The target is a cytidylate kinase-like family protein from Staphylococcaceae.

Target sequence: MERQYIVFTSEYGSGARLIARKLAETLNIPFYGEEDLLIETAKYLEIDTQVLHNFDQYGEVAEIDTEKIIDGYKAVILNIVRKGPCILMERGADYILRDVCSFLNVYVYAPNITKKIERAVKIAGQSEENAKAFIQQQEQSRAAFYQQYTDITRAELSEYDLCINSDTFTGSALDMSICVDIIKSALQ

Starting binder sequence: MELTIEEKLELKKALEKELKKIYKKAEKKIKESNSGSDADKLVKKLEEIYWDIIDALDDIFGFYI

The two are predicted to dock like this:
Amino acid sequence: MERQYIVFTSEYGSGARLIARKLAETLNIPFYGEEDLLIETAKYLEIDTQVLHNFDQYGEVAEIDTEKIIDGYKAVILNIVRKGPCILMERGADYILRDVCSFLNVYVYAPNITKKIERAVKIAGQSEENAKAFIQQQEQSRAAFYQQYTDITRAELSEYDLCINSDTFTGSALDMSICVDIIKSALQ
Amino acid sequence: MELTIEEKLELKKALEKELKKIYKKAEKKIKESNSGSDADKLVKKLEEIYWDIIDALDDIFGFYI
């Protein structure tokens, strides 16, 4: 069966959002980012979006039942995939969809710490002194989501169909096109 | 008063929609005014600028997830 769904999991600063969005435009299918999934899940659960965001990222306000949260993400993601082929970014979509439909599970990483520091300083407003701690916190928050709500170990090679080192391809439209072409080839 | 997450996403998407319209117009004009490999090179540069702006909008609105 041809895979019509793609799930992205990624390191902070890997460029995965750009790759996923460019792929979605190339395939003419919708892209649902982390914020799309967050907002719809908060709406479904009838809780404040900022409260859910803080809980997902930091575990703040421990009065929320984690089982209800993952059930909310499940309901939202199932409704999205019912609408047709799409690309989903993070939020346990790989966990939720594993027993639902065939999808390409893609992990994007970027081992070049210098590029991540530049992004953290230039875009996220961090000092060079604090940038490494900020990057570590971003990775901890990504891991915390999966630890709270799933049995999936992030960044484990066996969890993914395709793992892309984006450092070789970052910094230009040509580089992003190569990543997109690789993923398109894997969709066959 | 600070924008909510929902208001930030709505504004970002509205800006992206208008940017895409501008990008597609420019792409069409380049293809109509140039030929072959010259058009291809200009379109690739335009695309690079387009995606750089998309990346910046993600960052401006705090979507560095």

All structures below, and all changes in binding, come from computation; none has been measured.

## p.Glu6Asp/p.Lys20Glu/p.Glu47Asp

This mutant of the starting binder changes three charged residues, two on the first helix and one on the second, and is expected to reduce affinity. In the starting binder, Glu6 packs on the target's Ile39 and Thr49 and hydrogen-bonds to Thr49. Asp6 keeps the hydrogen bond and the Ile39 contact but loses its packing on Thr49. Lys20 forms a salt bridge with the target's Glu25, whereas Glu20 makes no steady contact. Asp47 preserves the salt bridge that Glu47 makes with the target's Lys22. Elsewhere, binder residues Tyr50 and Ile65 lose hydrogen bonds to the target's Glu25 and Arg142. The reversed charge at position 20 is a likely contributor, since it sets acid against acid, but the three mutations are not separated. The starting binder remains the running best.

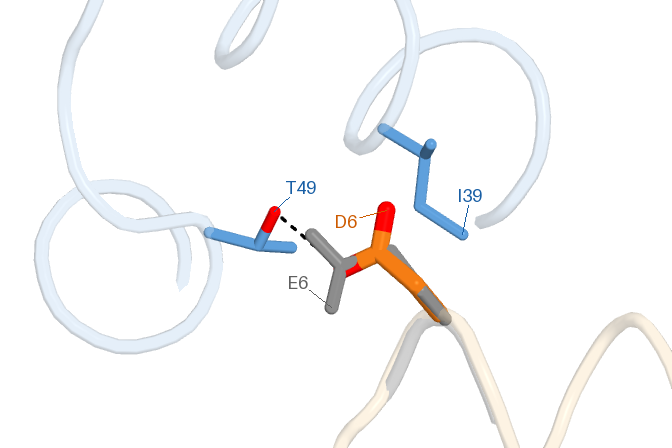
p.Glu6Asp beside the target's Ile39 and Thr49, with the old side chain gray, the new one orange and the target's residues blue. Dashes in these pictures mark polar contacts in a single prediction; the text follows the consensus of the predictions, so the two can differ.

## p.Glu6Ile/p.Ile54His

Made on the starting binder, this mutant is expected to reduce affinity by a large margin. Glu6, on the first helix, brings its packing on the target's Ile39 and Thr49 and its hydrogen bond to Thr49. Ile54, on the second helix, makes only slight contact with the target's Leu18 and Arg21. With both residues replaced, the model no longer settles on a reliable placement for the binder, so there are no new contacts to interpret. The loss cannot be assigned to either mutation, and the running best is unchanged.

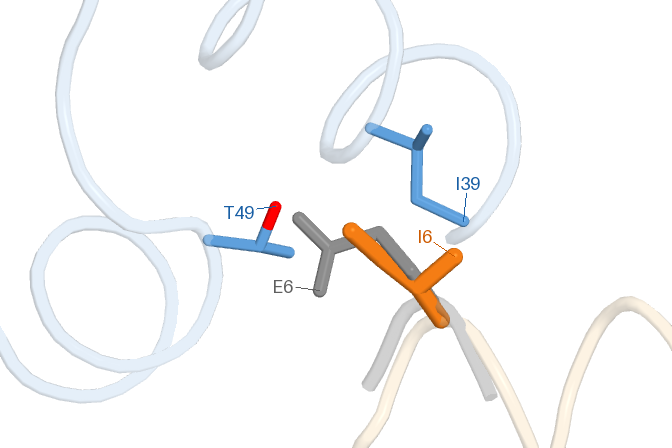
p.Glu6Ile, with the target's Ile39 and Thr49.

## p.Lys12Arg

This single mutation, on the first helix of the starting binder, is expected to enhance affinity. Lys12 forms a salt bridge with the target's Glu35 but also lies near two residues of its own charge, the target's Arg17 and Arg21. Arg12 remains close to Arg21 but no longer crowds Arg17, and its salt bridge with Glu35 is not steady in this model. Around it, binder Asp58 now packs on Arg17, while Tyr64 packs on the target's Tyr12 and gains a backbone hydrogen bond to Arg142. Tyr50 loses its hydrogen bond to Glu25. Eased repulsion at Arg17 may be part of the reason. p.Lys12Arg is carried forward, and this mutant becomes the running best.

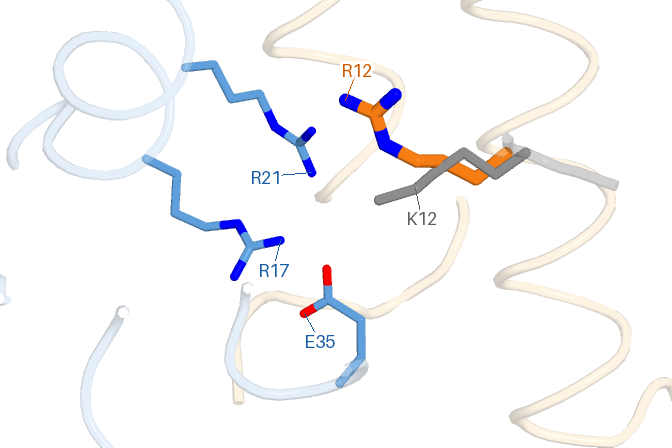
p.Lys12Arg among the target's Arg17, Arg21 and Glu35.

## p.Ile5Val/p.Glu16Ile/p.Asp55Asn

Added to the running best, these three mutations are expected to reduce affinity greatly. Ile5, near the start of the first helix, packs on the target's Leu38, Ile39, Thr49, Gln50 and His53; the shorter Val5 reaches only Thr49. Glu16 loses its salt bridge with the target's Arg21, and Ile16 makes only slight contact there. On the second helix, Asn55 still packs on Leu18 but gives up Asp55's salt bridge with Arg119. The binder also shifts on the target. Arg12 regains its salt bridge with Glu35 but comes close to Arg17 again, and Tyr50 recovers its hydrogen bond to Glu25. Leu9, Lys20 and Asp58 lose contacts with Asp36, Glu25 and Arg17, respectively. Removing two acids that face arginines probably hurts, though the share of each mutation is unknown. The running best stands.

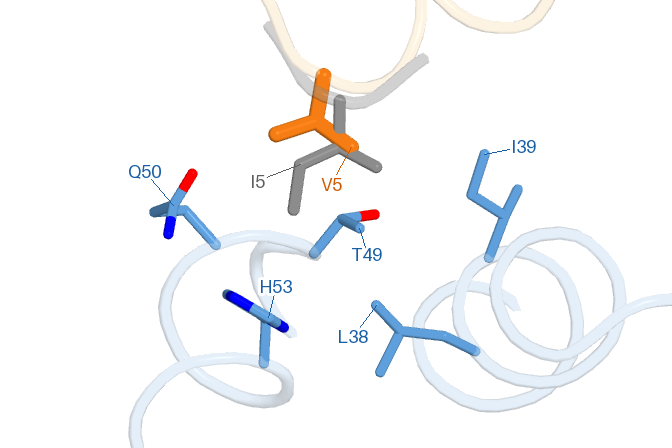
p.Ile5Val and the target's Leu38, Ile39, Thr49, Gln50 and His53.

## p.Ile5Glu/p.Leu9Met

Two nonpolar residues of the first helix change here, and the mutant is expected to reduce affinity by a wide margin against the running best. Ile5's broad packing shrinks to Thr49 alone once Glu5 takes its place. Met9 keeps Leu9's packing on the target's Glu35 and Ile39 but loses Asp36. Farther away, Glu6 no longer packs on Thr49, and Tyr64 loses Phe134 and Gln138; Ile54 gains packing on Leu18. A charged side chain is probably a poor match for the nonpolar surface of Leu38 and Ile39, which makes position 5 the likelier source of trouble, although the pair is not separated. Nothing is carried forward.

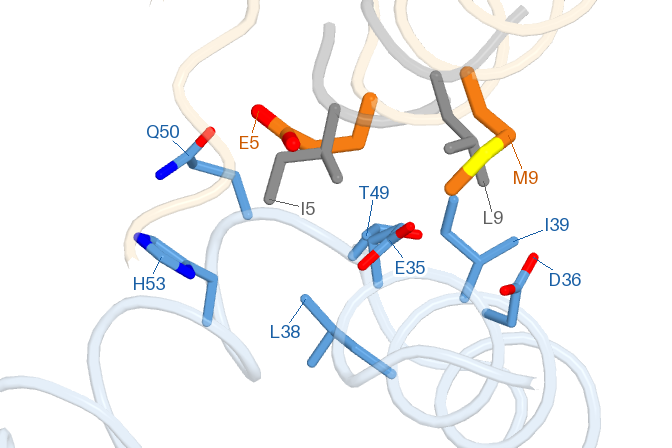
p.Ile5Glu/p.Leu9Met, with the target's Glu35, Asp36, Leu38, Ile39, Thr49, Gln50 and His53.

## p.Asp59Asn

Tried alone on the running best, this second-helix mutation is expected to leave affinity about the same. Asp59 packs on the target's Arg119 and Ile123 and forms a salt bridge with Arg119. Asn59, similar in size but uncharged, keeps only the packing on Ile123. Binder Glu16 now lies near the like-charged Glu25, Glu48 gains packing on Leu174, and Tyr64 loses Phe134 and Gln138. The missing salt bridge may cost little because binder Asp55 still pairs with Arg119. The running best keeps Asp59.

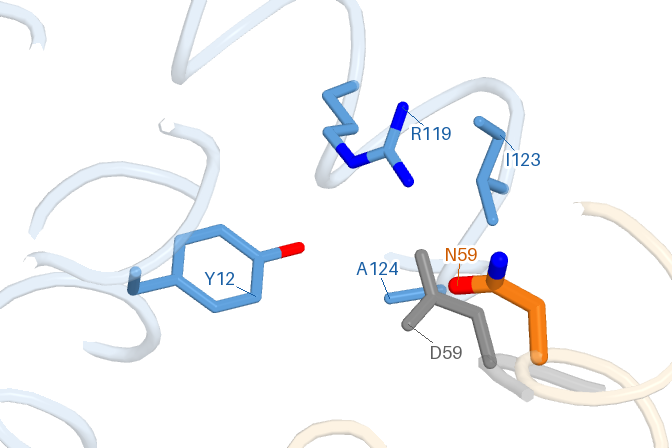
p.Asp59Asn near the target's Tyr12, Arg119, Ile123 and Ala124.

## p.Phe63Pro

This mutation lies in the loop after the second helix. On the running best, it is expected to make no real difference to affinity. Phe63 packs on the target's Glu35, while Pro63 packs on His53 instead. The neighboring Tyr64 turns toward Glu34, Glu35 and Leu38 and leaves Tyr12. Two binder salt bridges disappear, Glu16 with Arg21 and Asp58 with Arg17. An aromatic ring set against an acid may contribute little, which would make Phe63 easy to replace. The running best is unchanged.

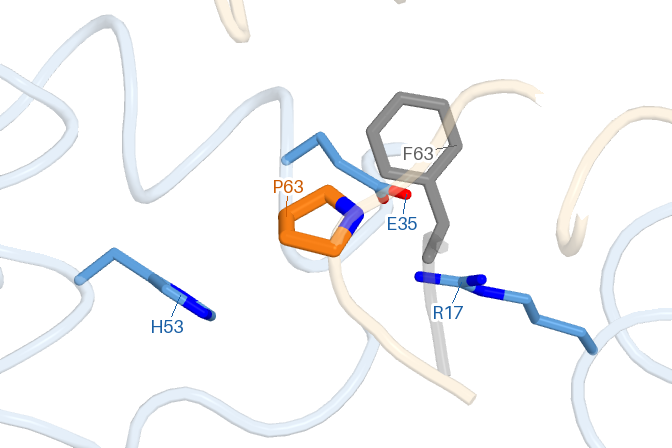
p.Phe63Pro, with the target's Arg17, Glu35 and His53.

## p.Asp55Glu/p.Phe63Pro

Here the same loop mutation is joined by one on the second helix. Together they are expected to hold affinity level with the running best. Glu55 retains both of Asp55's contacts, the packing on the target's Leu18 and the salt bridge with Arg119, as might be expected when the charge is kept. Pro63 again exchanges Glu35 for His53. Ile54 gains packing on Leu18, and Tyr64 gains Glu34 and Glu35. Against that, Glu16 loses its salt bridge with Arg21, Trp51 its packing on Leu18, and Asp58 its packing on Arg17. Neither mutation is carried forward.

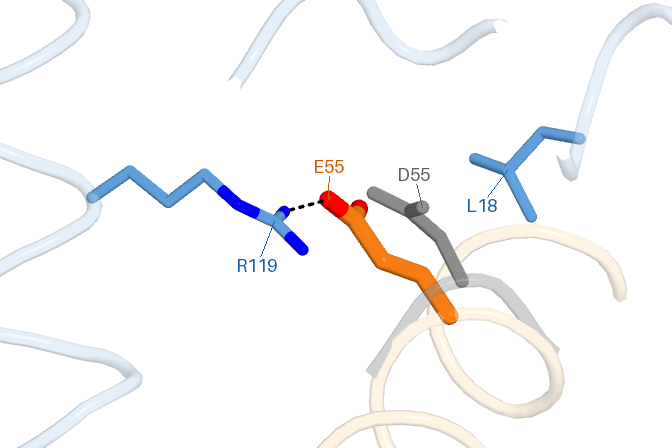
p.Asp55Glu beside the target's Leu18 and Arg119.

## p.Ile5Asn/p.Glu6Ile/p.Asp58Trp

With two changes on the first helix and one on the second, this mutant is expected to reduce affinity severely relative to the running best. Asn5 has no steady contact where Ile5 packs on five target residues. Ile6 keeps Thr49 but loses Ile39 and the hydrogen bond. Asp58 forms salt bridges with the target's Arg17 and Arg21, despite lying near the like-charged Glu35; Trp58 packs on Arg17, Leu18 and Arg21 but cannot pair with their charges. Arg12 and Tyr50 gain a salt bridge with Glu35 and a hydrogen bond to Glu25. Leu9 loses Asp36, and Tyr64 loses Phe134 and its backbone hydrogen bond to Arg142. A polar residue at position 5 probably suits the nonpolar part of this surface poorly, but the three mutations remain entangled. The running best stands.

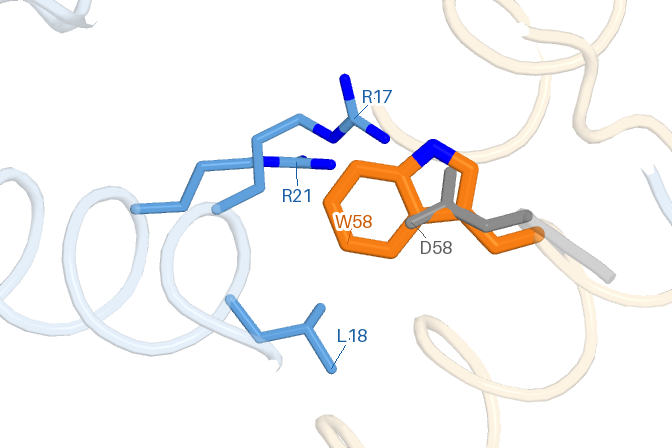
p.Asp58Trp and the target's Arg17, Leu18 and Arg21, with the old binder laid onto the new pose.

## p.Leu9Lys/p.Lys20Glu/p.Asp58Lys

This mutant introduces a charge on the first helix and reverses two others, one on each helix. It is expected to reduce affinity by a large amount against the running best. Before the change, Leu9 packs on the target's Glu35, Asp36 and Ile39, Lys20 pairs with Glu25, and Asp58 pairs with Arg17 and Arg21. Afterward, the model finds no dependable placement, so no replacement contacts can be read. Both reversals would set like charges against each other, a plausible source of the loss, though it cannot be divided among the mutations. The running best is retained.

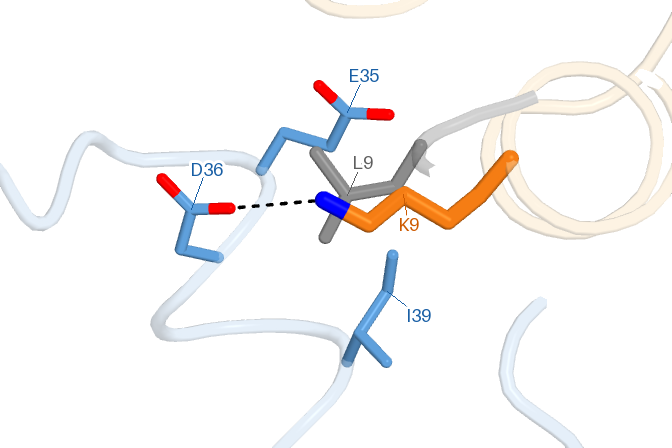
p.Leu9Lys, with the target's Glu35, Asp36 and Ile39.

## p.Lys20Ala/p.Ile60Lys/p.Tyr64Ala

These mutations fall on the first helix, the second helix and the final loop, and together they are expected to reduce affinity compared with the running best. Ala20 cannot form Lys20's salt bridge with the target's Glu25. Ile60 has only a slight contact with Ile123, and Lys60 has none that is steady. Tyr64 packs on Tyr12, Phe134 and Gln138 and makes a backbone hydrogen bond to Arg142; Ala64 keeps only Tyr12. Arg12 gains a salt bridge with Glu35, and Phe63 gains Glu34 and Leu38. Asp58 loses its salt bridge with Arg17 and moves away from Glu35, while Ile65 loses Gln57. The small alanine at 64 gives up much of tyrosine's aromatic surface, a probable contributor within an unresolved trio. The running best does not change.

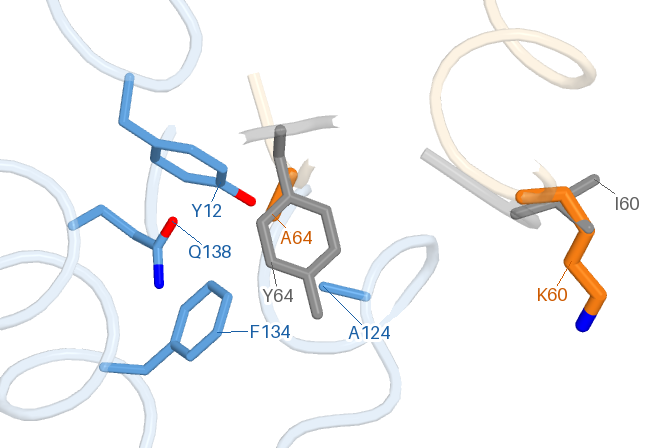
p.Ile60Lys/p.Tyr64Ala near the target's Tyr12, Ala124, Phe134 and Gln138.

## p.Asp58His/p.Phe63Pro/p.Ile65Pro

One mutation near the end of the second helix and two in the following loop are expected, together, to enhance affinity over the running best. His58 still packs on the target's Arg17 and replaces Asp58's two salt bridges with a hydrogen bond to Arg21; the acid near Glu35 is gone. Pro63 packs on Glu35 and His53. Ile65 packs on Glu34, His53 and Gln57, whereas Pro65 packs on Phe134 and Gln138. The binder shifts, and Arg12 gains a salt bridge with Glu35, Ile54 gains Leu18, and Tyr64 gains a backbone hydrogen bond to Arg17. Leu9 loses Asp36, and Tyr64 loses Tyr12 and Phe134. Since p.Phe63Pro alone is predicted to be neutral, the benefit probably involves position 58, position 65 or the combination. Nonpolar packing between Pro65 and Phe134 may help. All three mutations join p.Lys12Arg in the new running best.

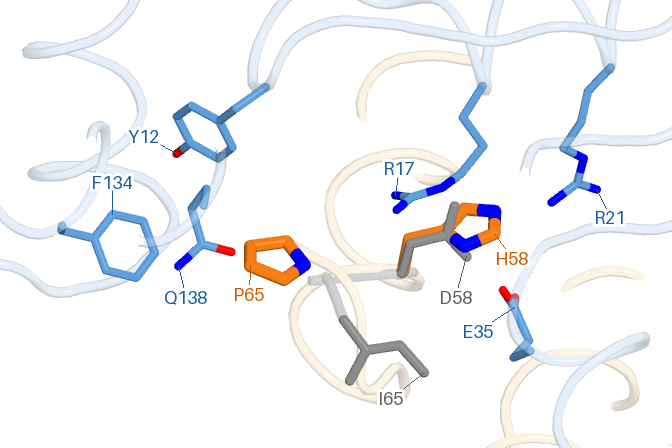
p.Asp58His/p.Ile65Pro among the target's Tyr12, Arg17, Arg21, Glu35, Phe134 and Gln138, with the old binder laid onto the new pose.

## p.Lys13Ile/p.Lys20Arg/p.Pro65Ala

Two first-helix lysines and the new loop proline change in this mutant, which is expected to reduce affinity greatly against the running best. Lys13 pairs with the target's Asp36, but Ile13 makes no steady contact. Arg20 preserves the salt bridge with Glu25. Ala65 loses Pro65's packing on Phe134 and Gln138. Other changes are mixed: Glu48 gains Ala173 and His58 gains a hydrogen bond to Arg17, while Trp51 and Ile54 lose Leu18 and Pro63 loses His53. Because Arg20 keeps its charge and its partner, the loss more likely comes from position 13, position 65 or both. The running best keeps its lysines and Pro65.

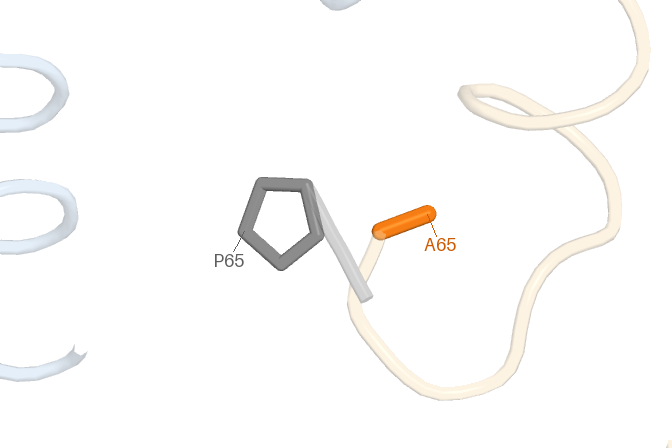
p.Pro65Ala, with the old binder laid onto the new pose and no target residue close enough to be drawn.

## p.Asp59Asn/p.Gly62Ser

This mutant pairs the second-helix mutation already seen alone with a new one in the loop, and it is expected to enhance affinity over the running best. Asn59 retains the packing on the target's Ile123 that Asp59 makes in this background. Gly62 has no steady target contact, while Ser62 forms a hydrogen bond to Glu35. His58 exchanges its hydrogen bond to Arg21 for one to Arg17, Pro65 gains a backbone hydrogen bond to Arg17, and Ile54 loses Leu18. The small polar serine gives Glu35 a partner that glycine cannot offer, a possible reason for the gain. Still, the two mutations are not separated here, and p.Asp59Asn was neutral in an earlier background. Both are carried forward in the new running best.

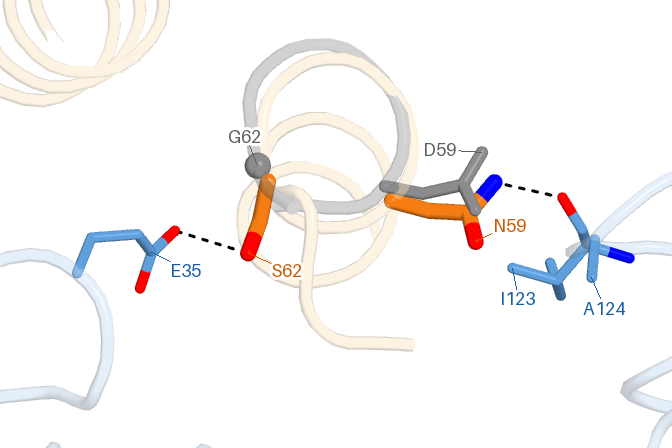
p.Asp59Asn/p.Gly62Ser, with the target's Glu35, Ile123 and Ala124.

## p.Glu6Pro/p.Glu48Asp

One mutation on each helix gives a mutant that is expected to match the running best in affinity. Pro6 keeps Glu6's packing on the target's Ile39 and Thr49 but loses the hydrogen bond to Thr49. Glu48 packs on Ala173; Asp48 packs on Ser172 instead, and its side chain hydrogen-bonds to the backbone of Ala173. Leu9 also gains packing on Asp36. The new hydrogen bond may offset the lost one, or neither may matter much. The running best is unchanged.

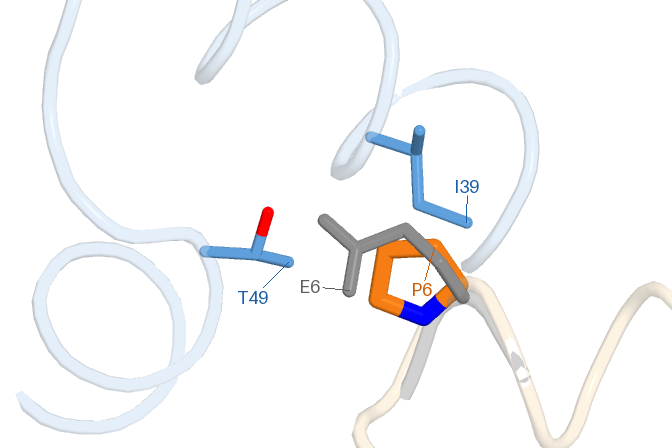
p.Glu6Pro beside the target's Ile39 and Thr49.

## p.Ile5Leu/p.Glu47Asp

This conservative pair, with one mutation on each helix, is expected to leave affinity close to that of the running best. Leu5 packs on the target's Thr49 and Gln50 but gives up Ile5's contacts with Leu38, Ile39 and His53. Asp47 maintains the salt bridge with Lys22. Leucine remains nonpolar and similar in size to isoleucine, which may explain why the narrower contact is tolerated. Neither mutation is carried forward.

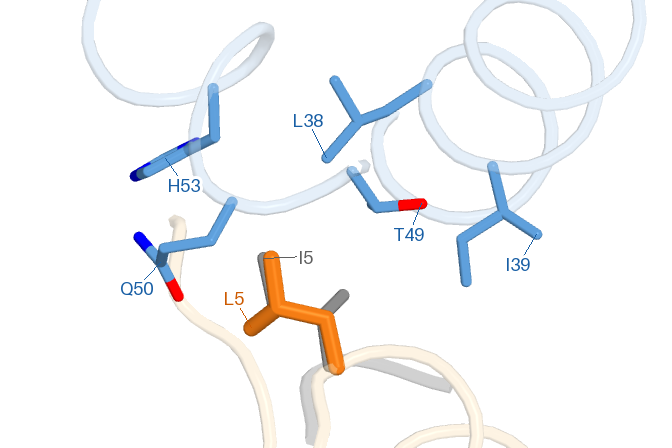
p.Ile5Leu, with the target's Leu38, Ile39, Thr49, Gln50 and His53.

## p.Asn59Gln/p.Ser62Gly

Here position 59 receives a longer amide and position 62 returns to glycine. The mutant is expected to have about the same affinity as the running best. Gln59 packs on the target's Ala124 as well as Ile123, while Gly62 loses Ser62's hydrogen bond to Glu35. Ile54 gains Leu18, Asp55 gains Ile123, and His58 gains a hydrogen bond to Arg21. Pro65 loses Tyr12 and its backbone hydrogen bonds to Arg17 and Arg142. The longer side chain's extra packing may compensate for what serine provided, so the value of Ser62 remains uncertain. The running best keeps Asn59 and Ser62.

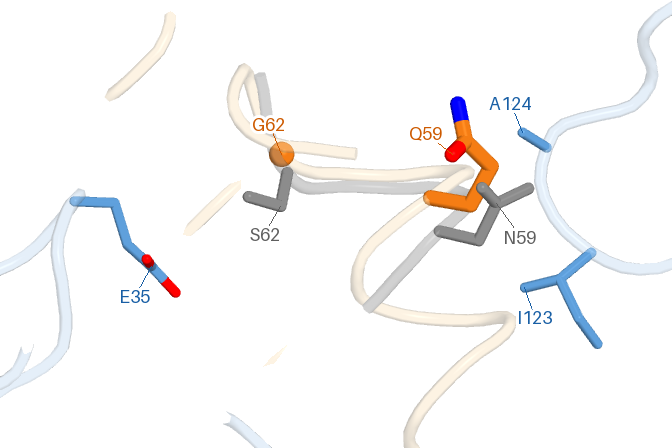
p.Asn59Gln/p.Ser62Gly near the target's Glu35, Ile123 and Ala124.

## p.Glu6Ser

Made alone on the running best, this first-helix mutation is expected to cause no appreciable change in affinity. Glu6 packs on the target's Ile39 and Thr49 and hydrogen-bonds to Thr49. The shorter Ser6 makes only slight contact with either and loses the hydrogen bond. Glu6's visible contacts therefore seem to contribute little on balance. The running best stays as it is.

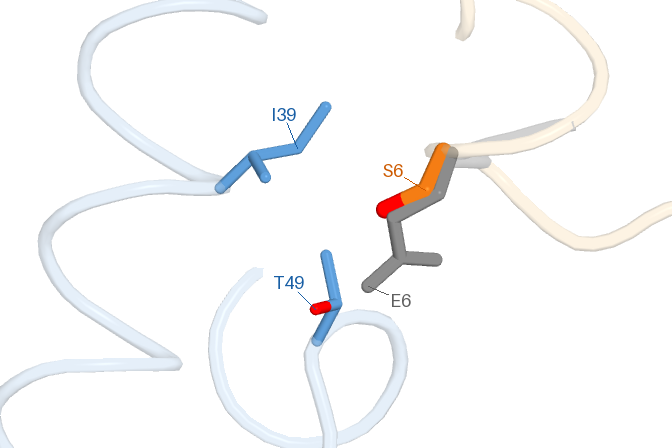
p.Glu6Ser and the target's Ile39 and Thr49.

## The resulting binder

The overall best is the mutant that introduced p.Asp59Asn/p.Gly62Ser. Relative to the starting binder, it carries p.Lys12Arg/p.Asp58His/p.Asp59Asn/p.Gly62Ser/p.Phe63Pro/p.Ile65Pro, and its predicted affinity is far better.

Final binder sequence: MELTIEEKLELRKALEKELKKIYKKAEKKIKESNSGSDADKLVKKLEEIYWDIIDALHNIFSPYP

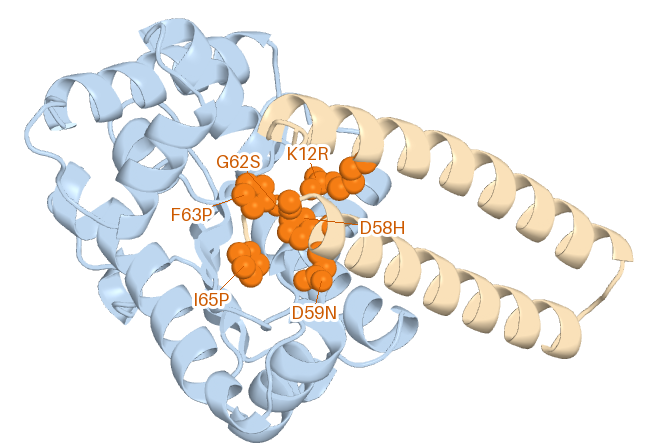
The whole final complex, with the target pale blue, the binder pale orange and the side chains that differ from the start shown as orange spheres.

## What this target wants from a binder

The predictions favor a first helix that places nonpolar side chains at positions 5 and 9, against the target's Ile39 and its surroundings. Isoleucine or leucine serves at 5; polar or charged replacements appear only in much weaker mutants, though always alongside other mutations. Position 6 is more forgiving: serine is tolerated alone and proline in a pair, but both mutants with isoleucine there fare badly.

Charge matching matters around this core. Basic residues suit positions 12, 13 and 20, near the target's Glu35, Asp36 and Glu25, and arginine at 12 is the one gain traced to a single mutation. Acids suit 16, 47 and 55, opposite Arg21, Lys22 and Arg119. Aspartate and glutamate both seem acceptable at 47 and 55. Reversing the charge at 20 or 58 is best avoided, although those mutations were never tested alone.

At the end of the second helix and in the loop, the best prediction combines His58 near Arg17 and Arg21, an amide at 59 against Ile123, and Pro65 against Tyr12, Phe134 and Gln138. Tyr64 offers broad packing that alanine cannot replace. Pro63 is compatible with strong predicted binding but brings no gain alone, and Ser62 is a reasonable choice whose benefit is unproven. Trp51, which packs on Arg21, Lys22, Glu25 and Met176, was never varied, so its importance is still an open question.